Client: An arginine on a target helix meets both oily and acidic side chains of my nanobody. The target is DNA-directed RNA polymerase subunit alpha from Planctomycetia.

The target sequence is MSRTRVPLPKADLRRKRFAEVLDLPVAQLNLPVRTVNFLEDDGVLVVKDLLNCTRERLLGIPNFGEKALEQVFQALHDVGLACTIQEGGQGRWTYVGDV

The starting nanobody is EVQLVESGGGQVETGGSLRLSCQASGSTSILFERAWFRQRPGKEREFVATILLKIGHPTYGSSVKGRFTISRDNAKSTVYLQMNSLKPEDTAVYYCYAESHTSDSWGQGTQVTVSS

Consultant: That is Arg17, numbering each chain sequentially rather than by an antibody scheme. It lies against binder Phe32 and Leu52 and pairs with binder Glu33. All structures and outcomes here come from computation, not experiment.

Client: Is binding lost with p.Phe32Ser+p.His101Leu?

Consultant: Yes, predicted binding declines sharply. Binder Phe32 in CDR1 covers target Arg17, Val79, Gly80 and Val96, while His101 in CDR3 hydrogen-bonds to target His77. The candidate has no reliable docked position, plausibly because serine offers little surface and leucine's side chain cannot hydrogen-bond.

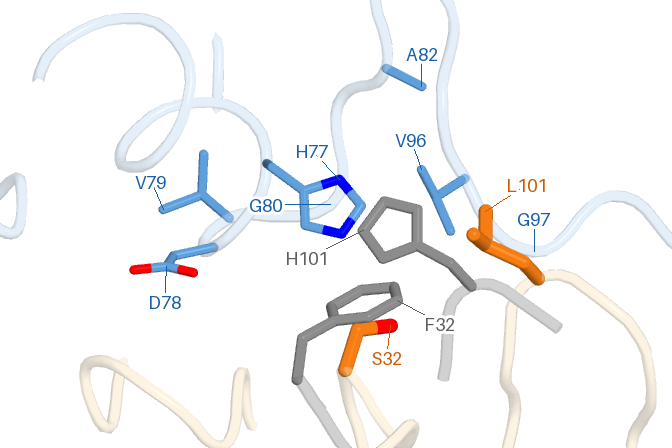
Binder p.Phe32Ser+p.His101Leu near target His77, Val79 and Gly80, with old side chains gray, new ones orange and target residues blue. Here and below, any dashes link polar atoms that lie close in one sampled model; the text counts only contacts that most of the models share.

Client: What happens to affinity with p.Phe32Tyr+p.Thr59Asn+p.Tyr97Ala?

Consultant: Predicted affinity falls steeply. Binder Tyr32 hydrogen-bonds to target Arg17 but leaves Val79 and Val96. Asn59 in CDR2 meets target Glu20, while binder His57 loses its hydrogen bond there. In CDR3, alanine gives up Tyr97's contacts with target Lys10 and Leu13, a plausible cost, though not an isolated one.

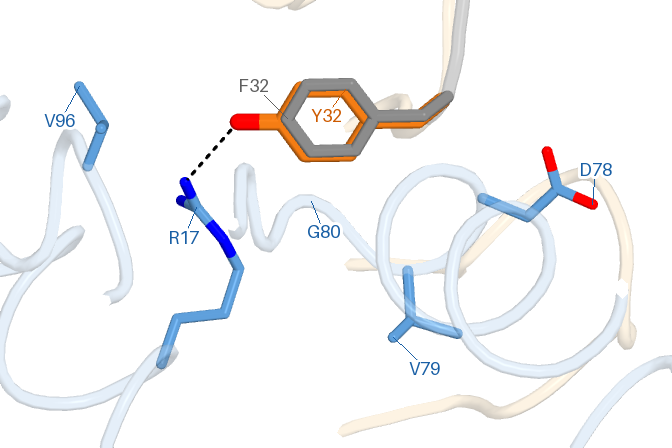
Binder p.Phe32Tyr beside target Arg17, Val79 and Gly80.

Client: Is p.Ile55Val+p.Thr59Arg+p.His101Tyr favourable?

Consultant: No, strongly unfavourable in the prediction, with no dependable placement. Binder Ile55 in CDR2 rests on target Leu29, Asn30 and Val79, and valine has less reach. Arg59 would add positive charge near target Lys16, and tyrosine may not reproduce His101's hydrogen bonds. Any of these could matter.

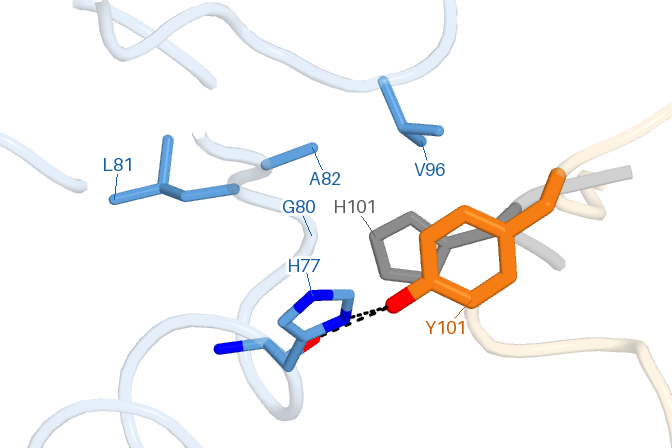
Binder p.His101Tyr near target His77, Gly80 and Leu81.

Client: Tag p.Ile55Phe+p.Asp104Tyr as better, worse or a tie.

Consultant: Much worse, as modelled, and the complex is uncertain. Binder Asp104 in CDR3 forms salt bridges with target Lys10 and Arg14, which neutral tyrosine cannot replace. Phenylalanine may also fit poorly where Ile55 meets target Leu29 and Val79.

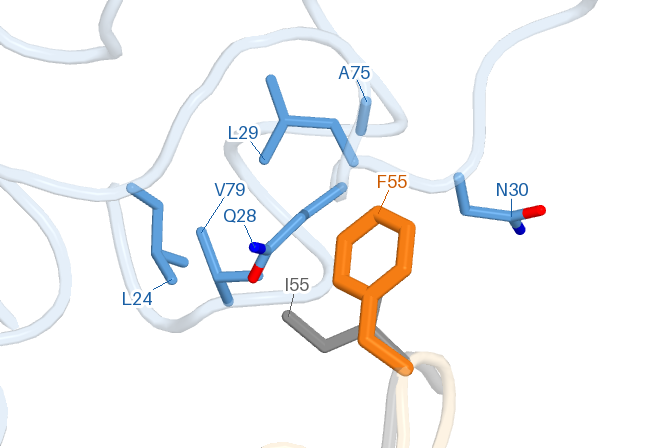
Binder p.Ile55Phe, overlaid on the earlier design's pose, near target Leu29, Asn30 and Val79.

Client: Is p.Leu52Tyr+p.Ser100Thr+p.Asp104Glu worth pursuing?

Consultant: No, it is predicted to bind far worse, without a convincing docking. Binder Leu52 in CDR2 sits against target Arg17 and Val79, where a ring may be awkward. Ser100 in CDR3 only grazes target Val96. Glu104 keeps the negative charge, so charge alone does not secure this interface.

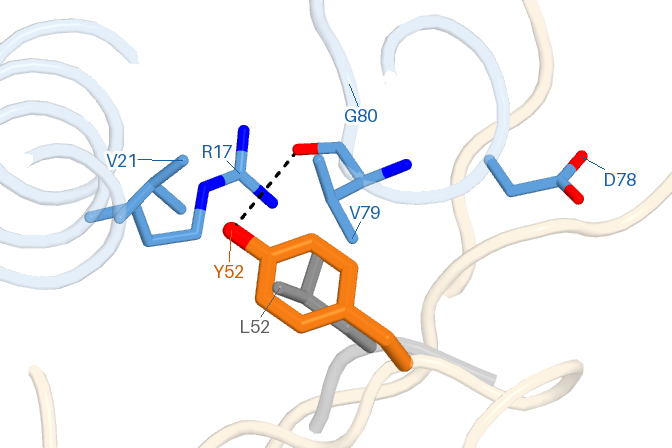
Binder p.Leu52Tyr near target Arg17, Val21 and Val79.

Client: Rate p.Phe32Leu+p.Leu52Phe+p.Ser100Asn as positive, negative or null for affinity.

Consultant: Strongly negative, by prediction. Binder Leu32 trades the ring's broad contact for target Asp78 alone. Phe52 adds target Val21, and Asn100 stays marginal. The binder's His57 loses its hydrogen bond to target Glu20, and its Asp104 the bridge to Arg14, so the added contact apparently cannot compensate.

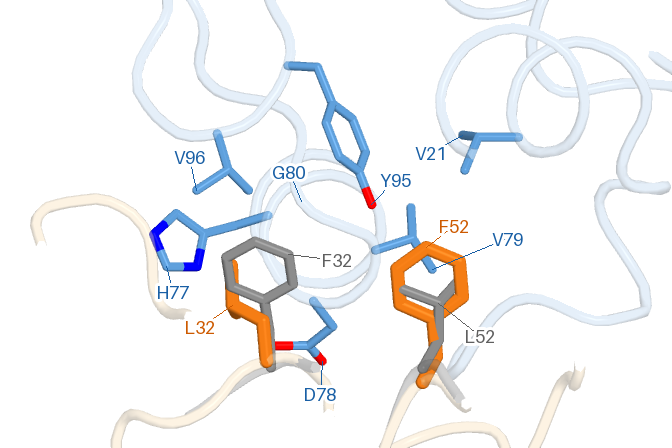
Binder p.Phe32Leu+p.Leu52Phe near target Val21, Asp78 and Val79.

Client: Does p.Phe32Val+p.Lys54Arg+p.Ser100Tyr cost binding?

Consultant: Yes, computed binding drops heavily. Binder Val32 merely brushes the target, Arg54 in CDR2 meets target Asp78 as lysine does, and Tyr100 finds no lasting partner. Binder His101 also loses its hold on target His77, perhaps because the changes at 32 or 100 unsettle CDR3.

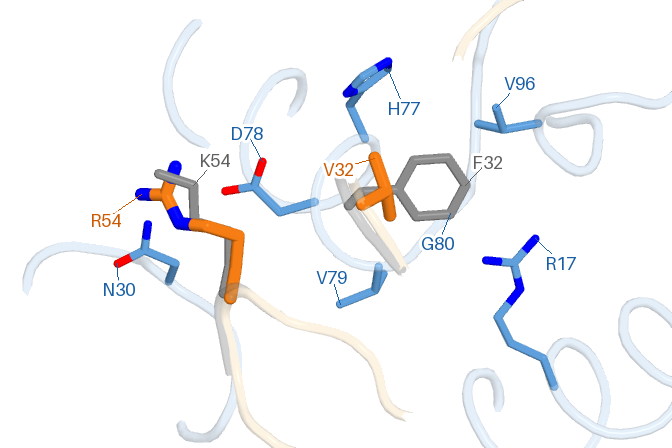
Binder p.Phe32Val+p.Lys54Arg near target Arg17, His77 and Asp78.

Client: How does affinity respond to p.Ala35Ile+p.Lys54Tyr?

Consultant: It is expected to fall a long way, and no trustworthy complex emerges. Binder Ala35 in CDR1 lies just within reach of target Leu13, so isoleucine may crowd it. Tyr54 replaces a flexible, positive side chain beside target Asp78 with a rigid, neutral ring.

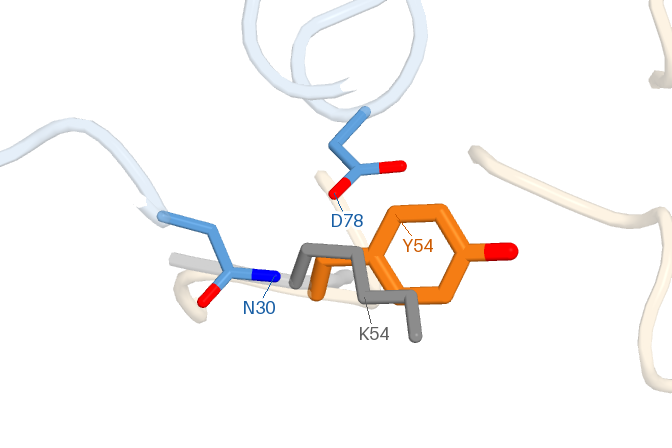
Binder p.Lys54Tyr near target Asn30 and Asp78.

Client: Would p.Phe32Tyr+p.Glu33Gly be favourable?

Consultant: Yes, favourable in the prediction, and it becomes the current lead. Binder Tyr32 now lies on target Asp78 and Gly80. Glycine in CDR1 gives up Glu33's contact with target Leu13 and its bridge to Arg17, and binder Glu99 and Asp104 lose their bridges to Arg14. Meanwhile binder Phe37 gains target Lys10, and Thr59 hydrogen-bonds to Glu20. Removing the glutamate may let the surfaces settle differently, but the contacts don't fully explain the gain.

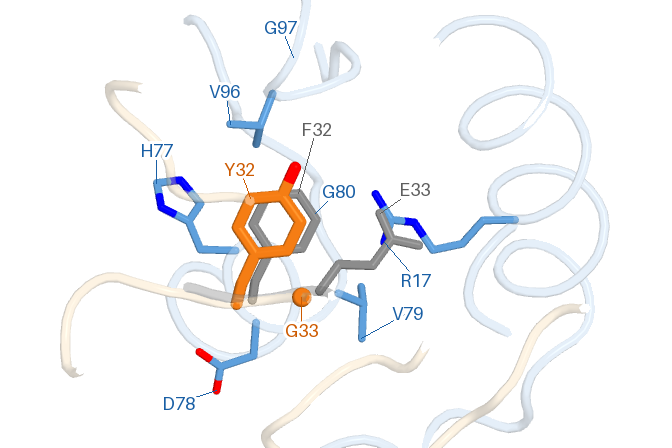
Binder p.Phe32Tyr+p.Glu33Gly near target Arg17, Asp78 and Gly80.

Client: On that lead, is p.Ile55Thr+p.Pro58Ala better, worse or tied?

Consultant: Far worse, as computed. Binder Thr55, smaller and more polar, leaves target Leu29 and Val79 and only skims Gln28 and Asn30. Ala58 in CDR2 loses proline's faint touch on target Glu20, and binder His57 its hydrogen bond there. Binder Thr50 gains a hydrogen bond to target Arg17, seemingly too little to offset the lost hydrophobic contact.

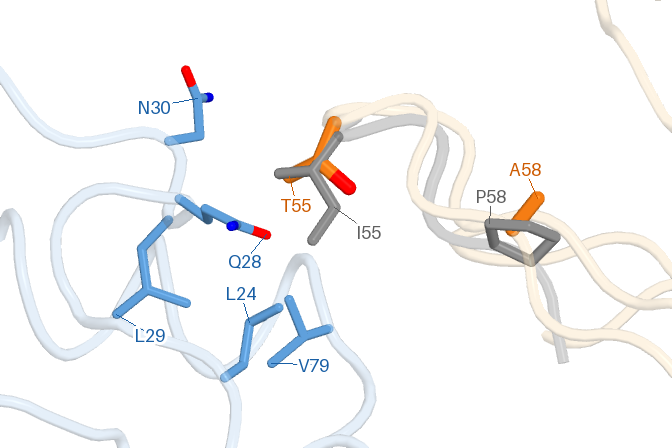
Binder p.Ile55Thr+p.Pro58Ala near target Leu29, Asn30 and Val79.

Client: Does p.Ala35Arg+p.Lys54Arg+p.Thr59Gln merit pursuing?

Consultant: No, modelled binding is much weaker, with no settled arrangement. Arginine at binder 35 would put bulk and charge by target Leu13, while Arg54 preserves the charge near Asp78. Binder Thr59 now nestles against target Lys16, Arg17 and Glu20, where glutamine may be too long.

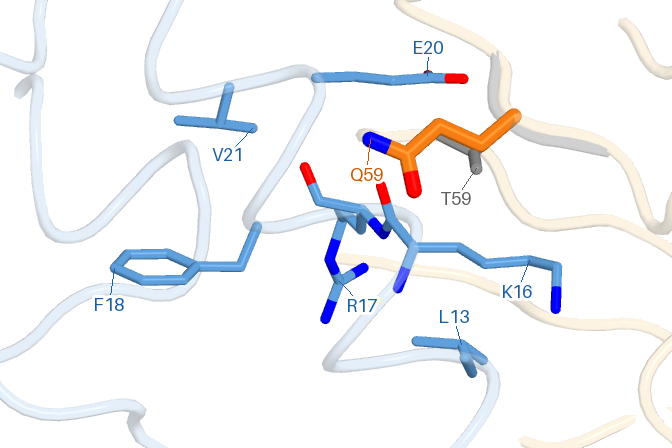
Binder p.Thr59Gln, overlaid on the earlier design's pose, near target Lys16, Arg17 and Glu20.

Client: Is p.Lys54Tyr+p.Thr59Ile+p.Tyr97Lys positive, negative or null?

Consultant: Very negative, most likely, and the prediction cannot place the binder reliably. Binder Lys97 would face target Lys10, suggesting repulsion. Ile59 lacks the hydroxyl for bonding to target Glu20, and Tyr54 again removes the positive charge beside Asp78.

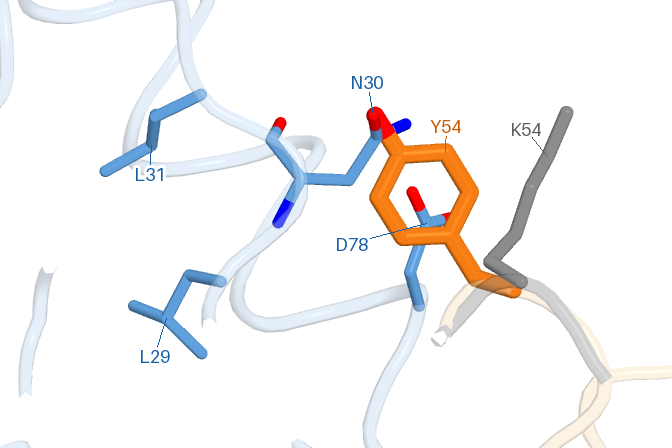
Binder p.Lys54Tyr, overlaid on the earlier design's pose, near target Asn30 and Asp78.

Client: Is binding lost with p.Lys54Asn+p.Pro58Lys+p.Tyr97Glu?

Consultant: No, predicted binding is roughly preserved, and the current lead stays. Binder Asn54 keeps target Asp78 and hydrogen-bonds to Asn30, which binder Ile55 no longer touches. Lys58 remains peripheral. Binder Glu97 and Glu99 both pair with target Lys10, and Asp104 regains Arg14. So position 54 need not be positive, nor 97 aromatic, at least in this combination.

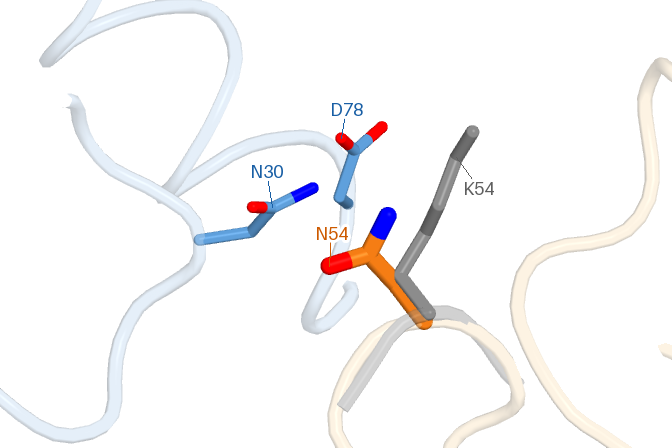
Binder p.Lys54Asn beside target Asn30 and Asp78.

Client: What does p.Leu52Val+p.Lys54Tyr do to affinity?

Consultant: Computed affinity falls sharply, with no credible docking. Valine at binder 52 may be too short to span target Arg17 and Val79. Tyr54 has now accompanied three steep declines, though never alone. Since asparagine is tolerated there, I suspect the ring's shape more than the missing charge.

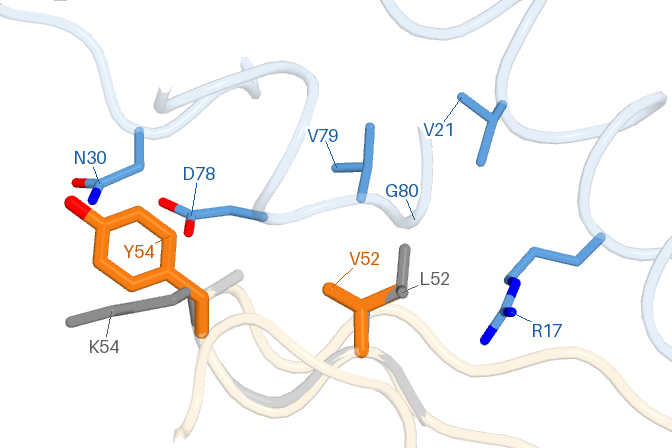
Binder p.Leu52Val+p.Lys54Tyr, overlaid on the earlier design's pose, near target Arg17, Asp78 and Val79.

Client: Do you consider p.Tyr32Trp+p.Leu52Ile+p.Tyr97Phe favourable?

Consultant: Yes, it is predicted to be favourable and becomes the current lead. Binder Trp32 keeps target Gly80 and recovers Arg17 and Val79, its broad ring suiting both arginine's flat end and valine's oily surface. Ile52 retains leucine's partners, and Phe97 adds target Leu13 to Lys10. Binder Thr50 gains a hydrogen bond to Arg17, and Lys54 reaches Asn30. Better packing is a reasonable inference, but no single change can take the credit.

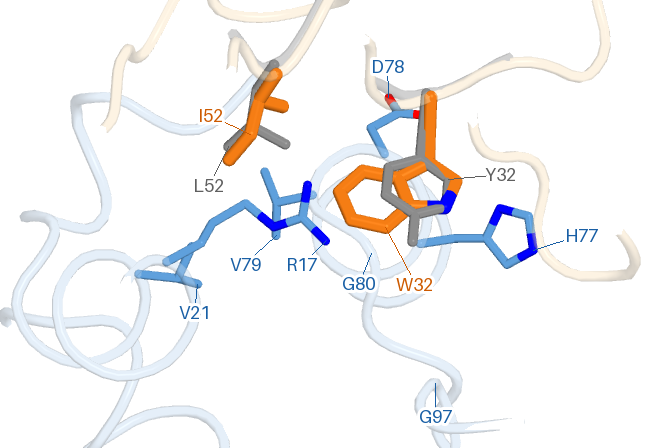
Binder p.Tyr32Trp+p.Leu52Ile near target Arg17, Val79 and Gly80.

Client: Better, worse or a tie for p.Ile52Tyr+p.Thr59Ile+p.Phe97Trp?

Consultant: Worse, in the prediction. Binder Tyr52 adds target Val21 and Trp97 adds Arg14, while Ile59 keeps threonine's neighbours but loses the hydrogen bond to Glu20. That loss, or strain from the larger rings, may outweigh the extra contact.

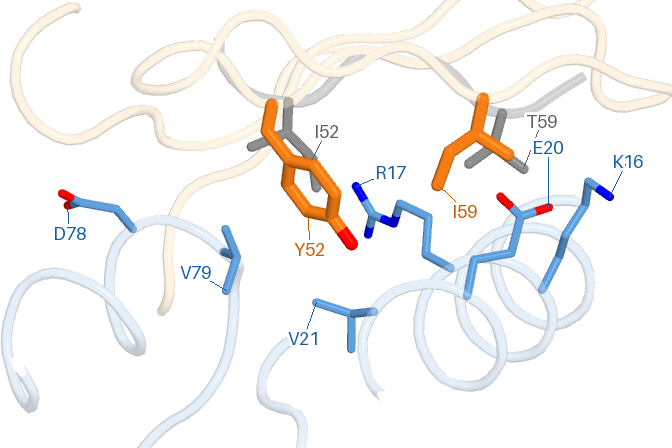
Binder p.Ile52Tyr+p.Thr59Ile near target Arg17, Glu20 and Val21.

Client: Which design is best overall?

Consultant: The current lead, which carries p.Phe32Trp+p.Glu33Gly+p.Leu52Ile+p.Tyr97Phe relative to the start. It has a confidently modelled interface and better predicted binding.

Its sequence is EVQLVESGGGQVETGGSLRLSCQASGSTSILWGRAWFRQRPGKEREFVATIILKIGHPTYGSSVKGRFTISRDNAKSTVYLQMNSLKPEDTAVYYCFAESHTSDSWGQGTQVTVSS

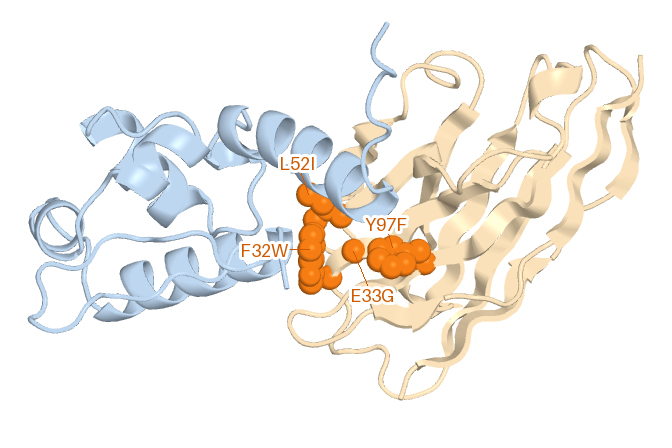
The whole final complex, with the target pale blue, the binder pale orange and side chains that differ from the start as orange spheres.

Client: What does this target want from a binder?

Consultant: The predictions favour a large aromatic at binder 32 over target Arg17, Val79 and Gly80, here with glycine at 33. They favour leucine or isoleucine at 52 and isoleucine at 55, both meeting Val79. Target Lys10 and Leu13 suit Phe97, supported by framework Phe37, Phe47 and Trp106.

The favoured polar partners are binder Thr50 for target Arg17, His57 and Thr59 for Glu20, His101 for His77, and acidic Glu99 and Asp104 for the basic stretch of Lys10, Arg14 and Arg17.

They lean against small or aliphatic residues at binder 32, bulk at 35, rings at 52, 54 or 55, shortening 52 or 55, lysine at 97, and replacing Thr59, His101 or Asp104. Every candidate combines changes, so these preferences remain inferences.